Biochemist: The target is a putative Se/S carrier protein-like domain-containing protein from Youngiibacter, possibly just one domain of it.

Its sequence is: MEIYLITFKNTQDAMKAEAEYKSENVIFSVYPTPPMILGSCGLSLRLTDEEYFKKGKRLLEKISYKAVYRFTVNGIMKVEHENTL

The starting binder is a nanobody: QVQLVESGGGLVQAGGSLRLSCAASGSILSIFSTGWYRQAPGKQRELVAAINIFDLTEYADSVKGRFTISRDNAKNTVYLQMNSLKPGDTAVYYCNLRQLFPGRNYDYWGQGTQVTVSS

The predicted pose of the binder on its target:
Amino acid sequence: MEIYLITFKNTQDAMKAEAEYKSENVIFSVYPTPPMILGSCGLSLRLTDEEYFKKGKRLLEKISYKAVYRFTVNGIMKVEHENTL
Amino acid sequence: QVQLVESGGGLVQAGGSLRLSCAASGSILSIFSTGWYRQAPGKQRELVAAINIFDLTEYADSVKGRFTISRDNAKNTVYLQMNSLKPGDTAVYYCNLRQLFPGRNYDYWGQGTQVTVSS
């Protein structure tokens, strides 16, 4: 099992994303952003890999996020970046 | 730097239990992953159990159901509870802490503690 963590530039974006994911019945938790992830606000959304691929990944288009990280037992990988034009 | 002090090894009869401890100097809140590895004479060091900051765990197949990894962030300590020990579990057990840093990753290893399981 892996964990997907959605990170944000600021608390307002995190709170709006929380509301959007709740309205779509995504299974997630609000999680303190790990300190090794720099440049993000202290709130993140934590999903299992199952829930991320079931619903969470698609909903990234409806929120403002900074990055998404995949966590395994021994590793961290950035798997998404916010869109830039 | 992080320093590691391992304890809890020793001699035990088959079927017995031991609890290994790995105490870290300083806070482990920034430590991404912690684990236990073992090395028997003439063999490569192998993963026994690992746990990350999200409490995701991984176990070697040979220890599943018998060993449990845990950590206590307040005590800066990682534990390995070893139950139903077998002679094949005889090895030096090493604590590993992995600290992730932007641009740099560090691995920290303990000195090892001997576990000997007699028939």

With each chain numbered sequentially, where does the nanobody sit?

Structural biologist: On a patch of strands and loops. The structures, and every verdict on binding, come from computation rather than measurement. In the binder's CDR2, F54 lies against target I3, Y31, R46 and F71, while I53 meets target P34 and L56 covers target M1, E2 and I3. Binder N52 and E58 rest on target V73. Binder S33 and N52 hydrogen-bond to the target backbone at V73 and T72, respectively.

Biochemist: The first round mutates the binder's CDR2 with A50→I and F54→Y. What happens?

Structural biologist: Predicted binding is much weaker, so the starting design remains the running best. A50 only grazes target V73 and N74, and tyrosine adds a hydroxyl to the largely hydrophobic surroundings of F54. Either mutation might crowd the site, but the variant cannot be placed reliably.

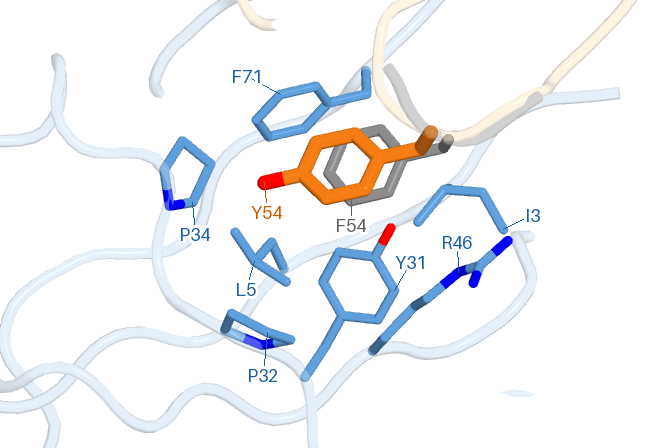
F54→Y near target I3, Y31, R46 and F71, with the old side chain gray, the new one orange and target residues blue. Each close-up shows one of several predicted models, with close polar atoms joined by dashes; some don't hold up in repeat predictions, and the text doesn't count them.

Biochemist: What about F54→G with L56→F?

Structural biologist: That is predicted to be very damaging. No dependable binding mode emerges. Glycine removes the ring that meets target Y31 and F71, and a ring at 56, by the target's N-terminus, apparently cannot substitute.

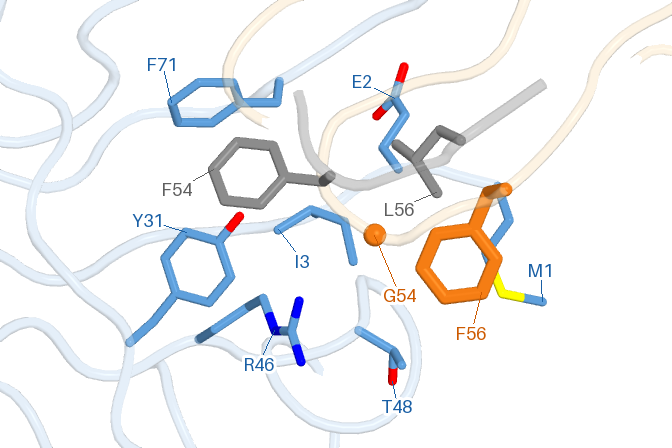
L56→F and F54→G beside target M1, I3, Y31 and F71.

Biochemist: And S30→G in CDR1 with P102→G in CDR3?

Structural biologist: Predicted affinity increases greatly, and this becomes the running best. Neither original residue touches the target steadily, and afterwards only G30 brushes target M36. The gains lie elsewhere: binder F32, R98 and L100 now meet target I76, N74 and M36, respectively. Glycine's flexibility may let the loops settle closer, though neither mutation can be credited alone.

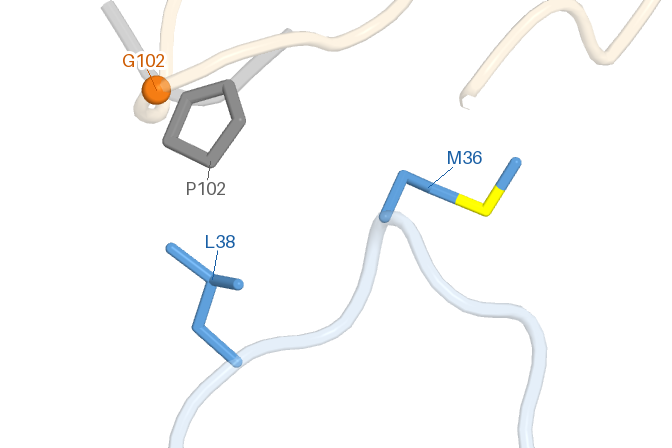
P102→G with target M36 and L38.

Biochemist: Carrying both glycines forward, what do S33→N and N52→F do?

Structural biologist: They are predicted to impair binding severely. N33 keeps the hydrogen bond to the target's V73 backbone but lacks the one S33 now makes to target N74. F52 touches target M1 and V73, but its ring cannot hydrogen-bond to target T72. New contacts from binder I53 and R98 seem not to compensate.

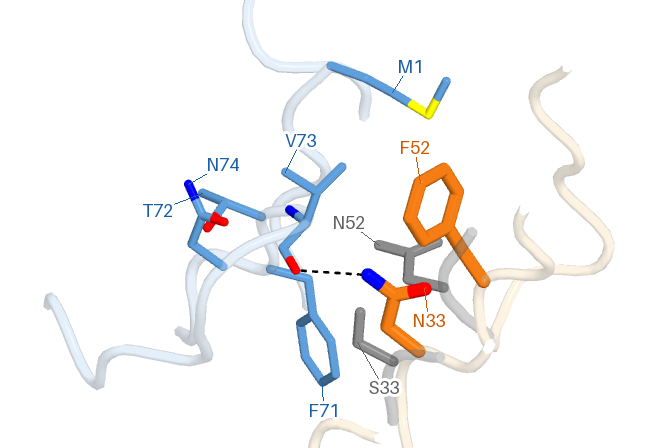
N52→F and S33→N near target M1, T72, V73 and N74.

Biochemist: How do F32→I in CDR1 and N52→V fare?

Structural biologist: The pair is predicted to destabilize the complex greatly, and its geometry is uncertain. Isoleucine replaces a flat ring lying on target G75 and I76, while valine lacks the amide that reaches the target's T72 backbone. Either loss could matter.

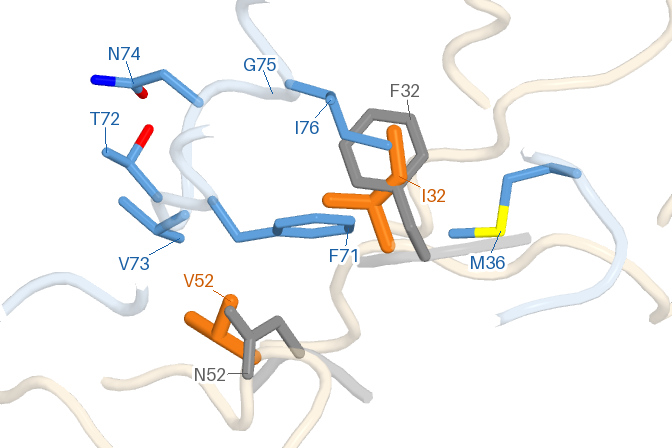
F32→I and N52→V with target T72, V73, G75 and I76.

Biochemist: Suppose N52→L comes with R98→G in CDR3?

Structural biologist: Predicted affinity decreases sharply. Leucine is roughly asparagine's size but cannot form its hydrogen bond, and glycine removes the side chain resting on target N74. Without a credible model of the complex, those explanations remain inferences.

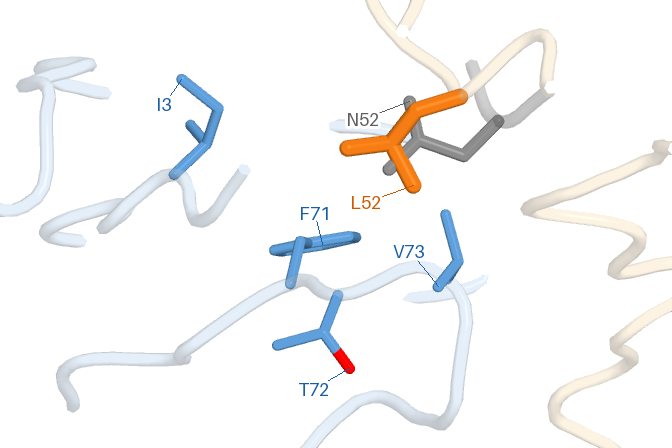
N52→L beside target F71, T72 and V73.

Biochemist: What follows from I53→V and R98→Q?

Structural biologist: Much weaker predicted binding, with no clear placement of the nanobody. Both side chains get shorter, so they may fall short of target P34 and N74, respectively. Glutamine also gives up arginine's charge.

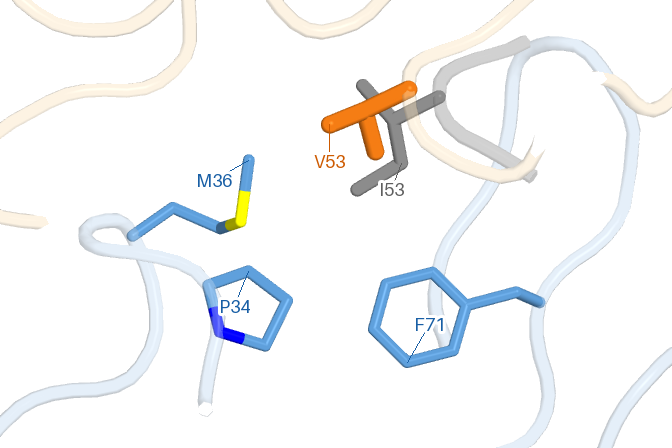
I53→V near target P34, M36 and F71.

Biochemist: And L29→S in CDR1 with N52→D?

Structural biologist: This round is predicted to be damaging, though less drastically. Serine loses leucine's contact with target P35. Aspartate, whose charged side chain cannot donate a hydrogen bond, loses the link to target T72 and only skims V73. Binder S33 and A50 close in on that valine, but S33 lets go of target N74.

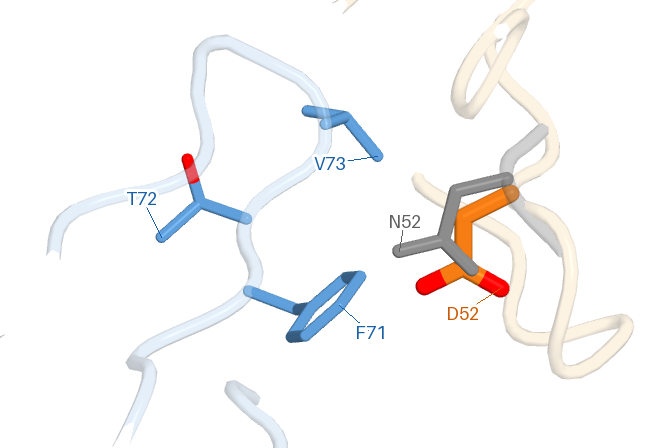
N52→D with target F71, T72 and V73.

Biochemist: What about A50→Y and E58→K, both in CDR2?

Structural biologist: They are predicted to impair binding heavily. Both original residues lie by target V73, where a bulky ring or a reversed charge might fit poorly. The variant's own contacts cannot be established.

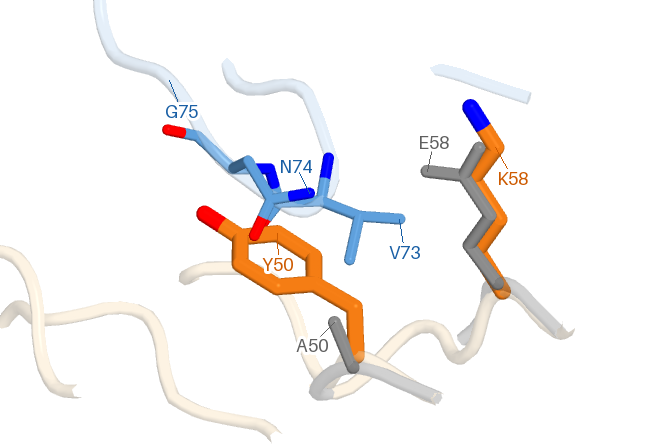
E58→K and A50→Y near target V73, N74 and G75, with the variant laid onto the earlier design's pose.

Biochemist: N52→D returns, now with L100→Y in CDR3. What is the result?

Structural biologist: The pair is predicted to be tolerated, with binding about unchanged, and is not carried forward. D52 again loses the bond to target T72. Y100 keeps leucine's contacts with target M36 and I76 and adds I37, so its larger surface may offset that loss.

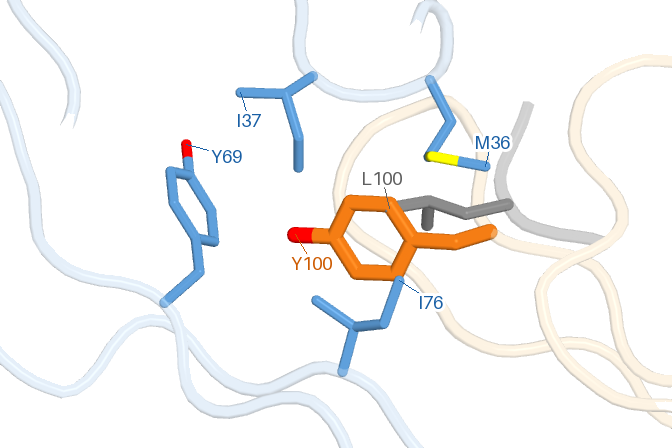
L100→Y among target M36, I37, Y69 and I76.

Biochemist: How about F54→Y with L56→M?

Structural biologist: Predicted binding is far weaker, and no trustworthy arrangement appears. As in the first round, the added hydroxyl may sit badly near target Y31 and F71. Flexible methionine could also cover the target's N-terminus less well than leucine.

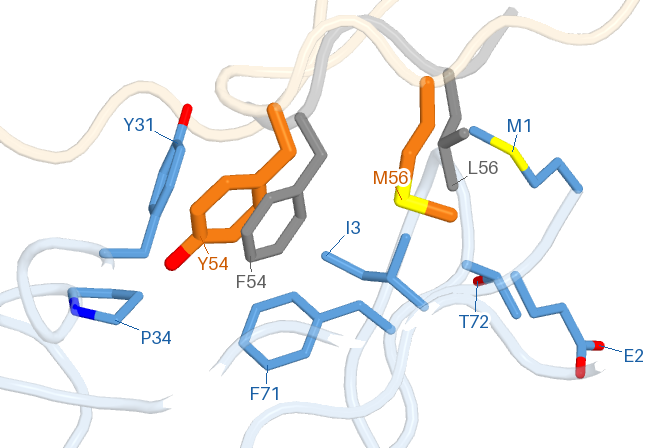
F54→Y and L56→M near target M1, I3, Y31 and F71.

Biochemist: And A50→R with F54→M?

Structural biologist: Predicted affinity decreases. R50 reaches further than alanine, lying against target V73 and hydrogen-bonding to N74, while binder S33 loses its own bond to that asparagine. M54 retains target I3, Y31 and F71 but trades R46 for L5. Methionine may be only a partial replacement for the ring, or arginine may disturb S33.

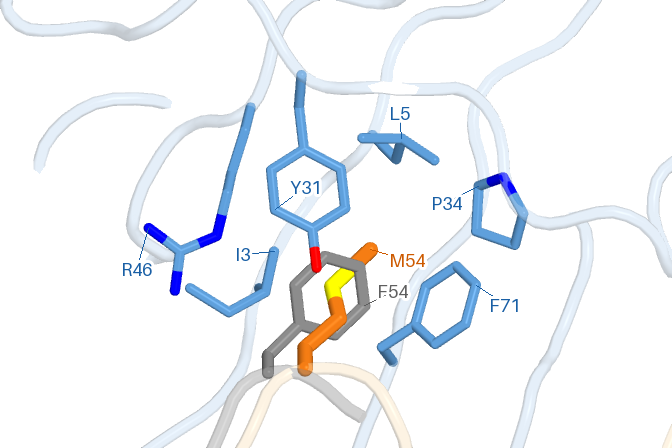
F54→M among target I3, L5, Y31, R46 and F71.

Biochemist: What do A50→W and L100→V do?

Structural biologist: Together they are predicted to destabilize the complex severely, leaving its structure unclear. Tryptophan may be too bulky beside target V73 and N74, and valine too short to span target M36 and I76 as leucine does.

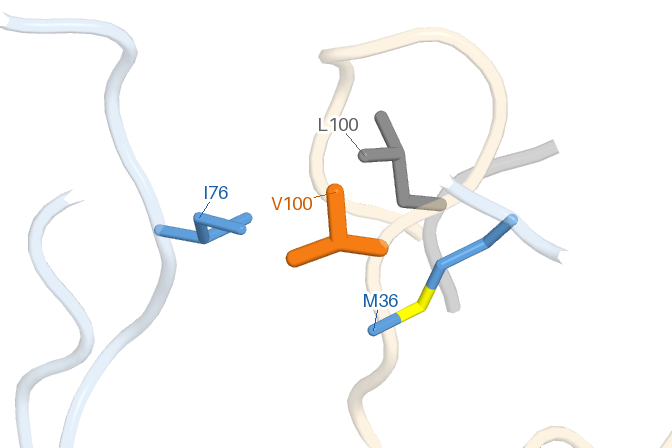
L100→V beside target M36 and I76.

Biochemist: What if the mutations are S33→G and N52→G?

Structural biologist: They are predicted to be highly damaging, and the nanobody finds no convincing position. Both side chains that hydrogen-bond to the target's T72 to N74 stretch disappear. Unlike the earlier glycines at 30 and 102, these replace residues that engage the target directly.

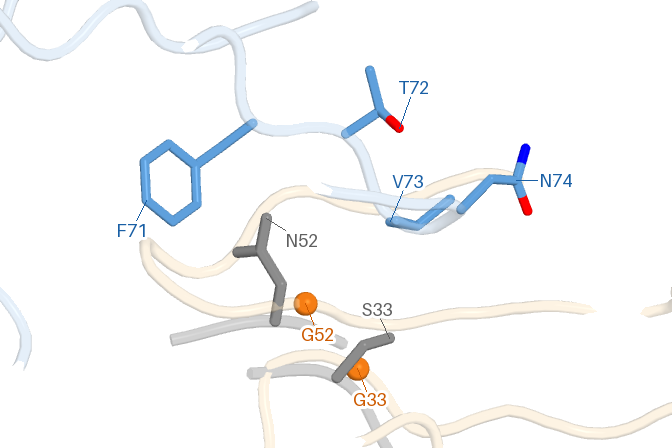
N52→G and S33→G near target T72, V73 and N74.

Biochemist: And L29→N with L100→R?

Structural biologist: This pair is predicted to improve binding, and it becomes the running best. N29 gives up the contact with target P35, while R100 keeps those with target M36 and I76. Arginine's aliphatic stem can lie on hydrophobic residues with its charge exposed to water, but these contacts do not really explain the gain.

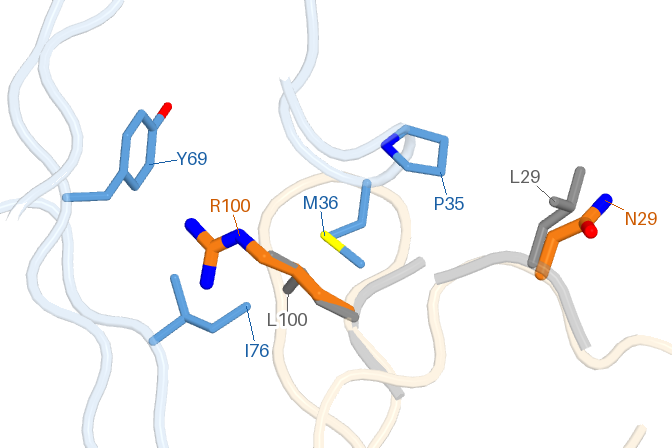
L100→R and L29→N with target P35, M36, Y69 and I76.

Biochemist: On that background, what about E58→R and R98→T?

Structural biologist: Predicted affinity decreases steeply. In the running best, E58 rests on target V73, and R98 hydrogen-bonds to the target's N74 backbone. Threonine probably cannot reach that far, and the charge reversal may contribute, but the new contacts are too uncertain to read.

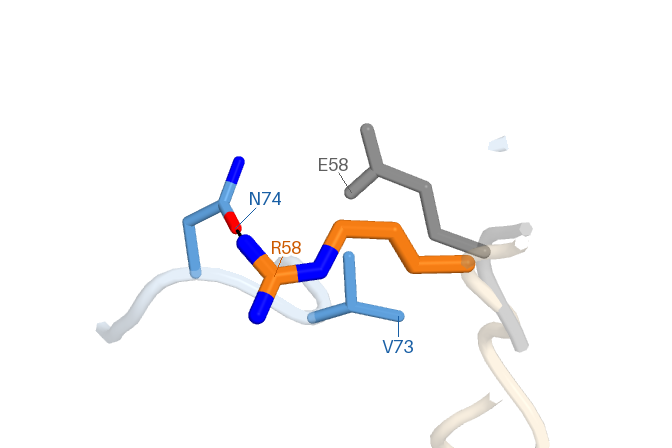
E58→R beside target V73 and N74.

Biochemist: How does S33→Y do with F54→Y?

Structural biologist: The combination is predicted to impair binding greatly, with no reliable fit. A large ring at 33 probably disrupts serine's close hydrogen bonds to target V73 and N74, and the hydroxyl at 54 is again suspect.

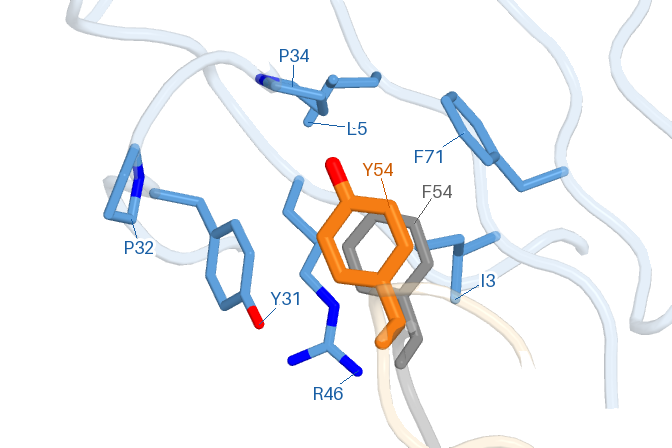
F54→Y among target I3, Y31, R46 and F71.

Biochemist: And S33→K with R98→N?

Structural biologist: Predicted binding is much weaker here too. Both original residues hydrogen-bond to target N74, and lysine may be too long for that role and asparagine too short. There is no well-defined complex to check this against.

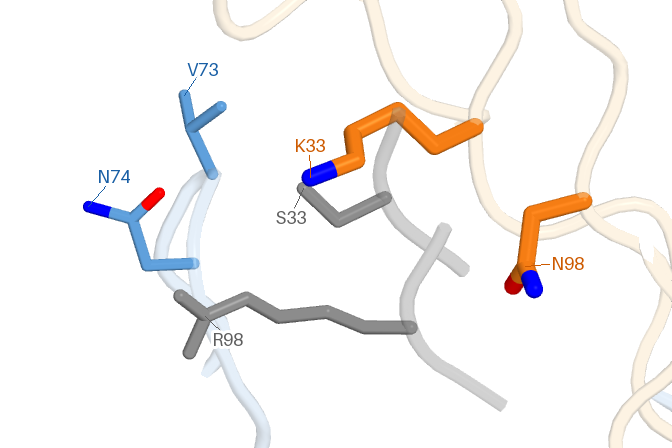
S33→K and R98→N near target V73 and N74.

Biochemist: Which design comes out best overall?

Structural biologist: The one carrying L29→N, S30→G, L100→R and P102→G. Its predicted binding is much stronger than the starting design's, with moderate confidence in the modelled interface.

Its sequence is: QVQLVESGGGLVQAGGSLRLSCAASGSINGIFSTGWYRQAPGKQRELVAAINIFDLTEYADSVKGRFTISRDNAKNTVYLQMNSLKPGDTAVYYCNLRQRFGGRNYDYWGQGTQVTVSS

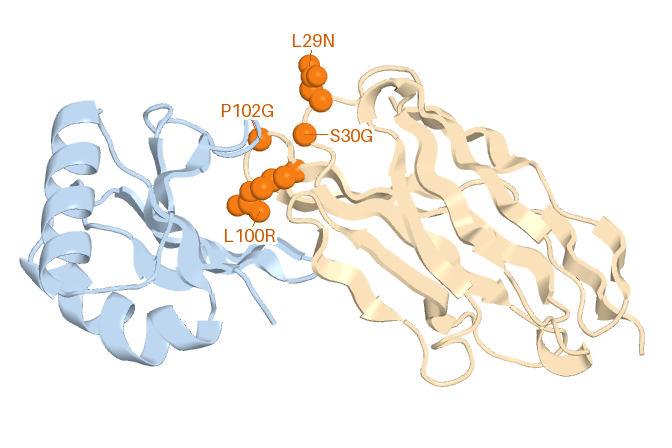
The whole final complex, with the target pale blue, the binder pale orange and side chains that differ from the start as orange spheres.

Biochemist: So what does this target want from a binder?

Structural biologist: The predictions favor hydrophobic packing beside well-placed hydrogen bonds. Binder F54 covers target I3, Y31, R46 and F71, flanked by aliphatic I53 and L56. Small polar S33, the amide of N52 and the long R98 hold the target's T72 to N74 stretch, largely through its backbone, with E58 alongside. Binder F32 lies on target G75 and I76, and binder N105 hydrogen-bonds to the target's I76 backbone.

They also favor a sizeable side chain at binder position 100, such as arginine, leucine or tyrosine, across target M36 and I76, and glycines at the peripheral positions 30 and 102. They disfavor variants that enlarge A50, replace S33 or F54, shorten R98, make E58 positive or put a nonpolar residue at 52. Because the mutations come in pairs, each single preference is an inference, but both predicted gains come from changing the edges of the interface while preserving its core.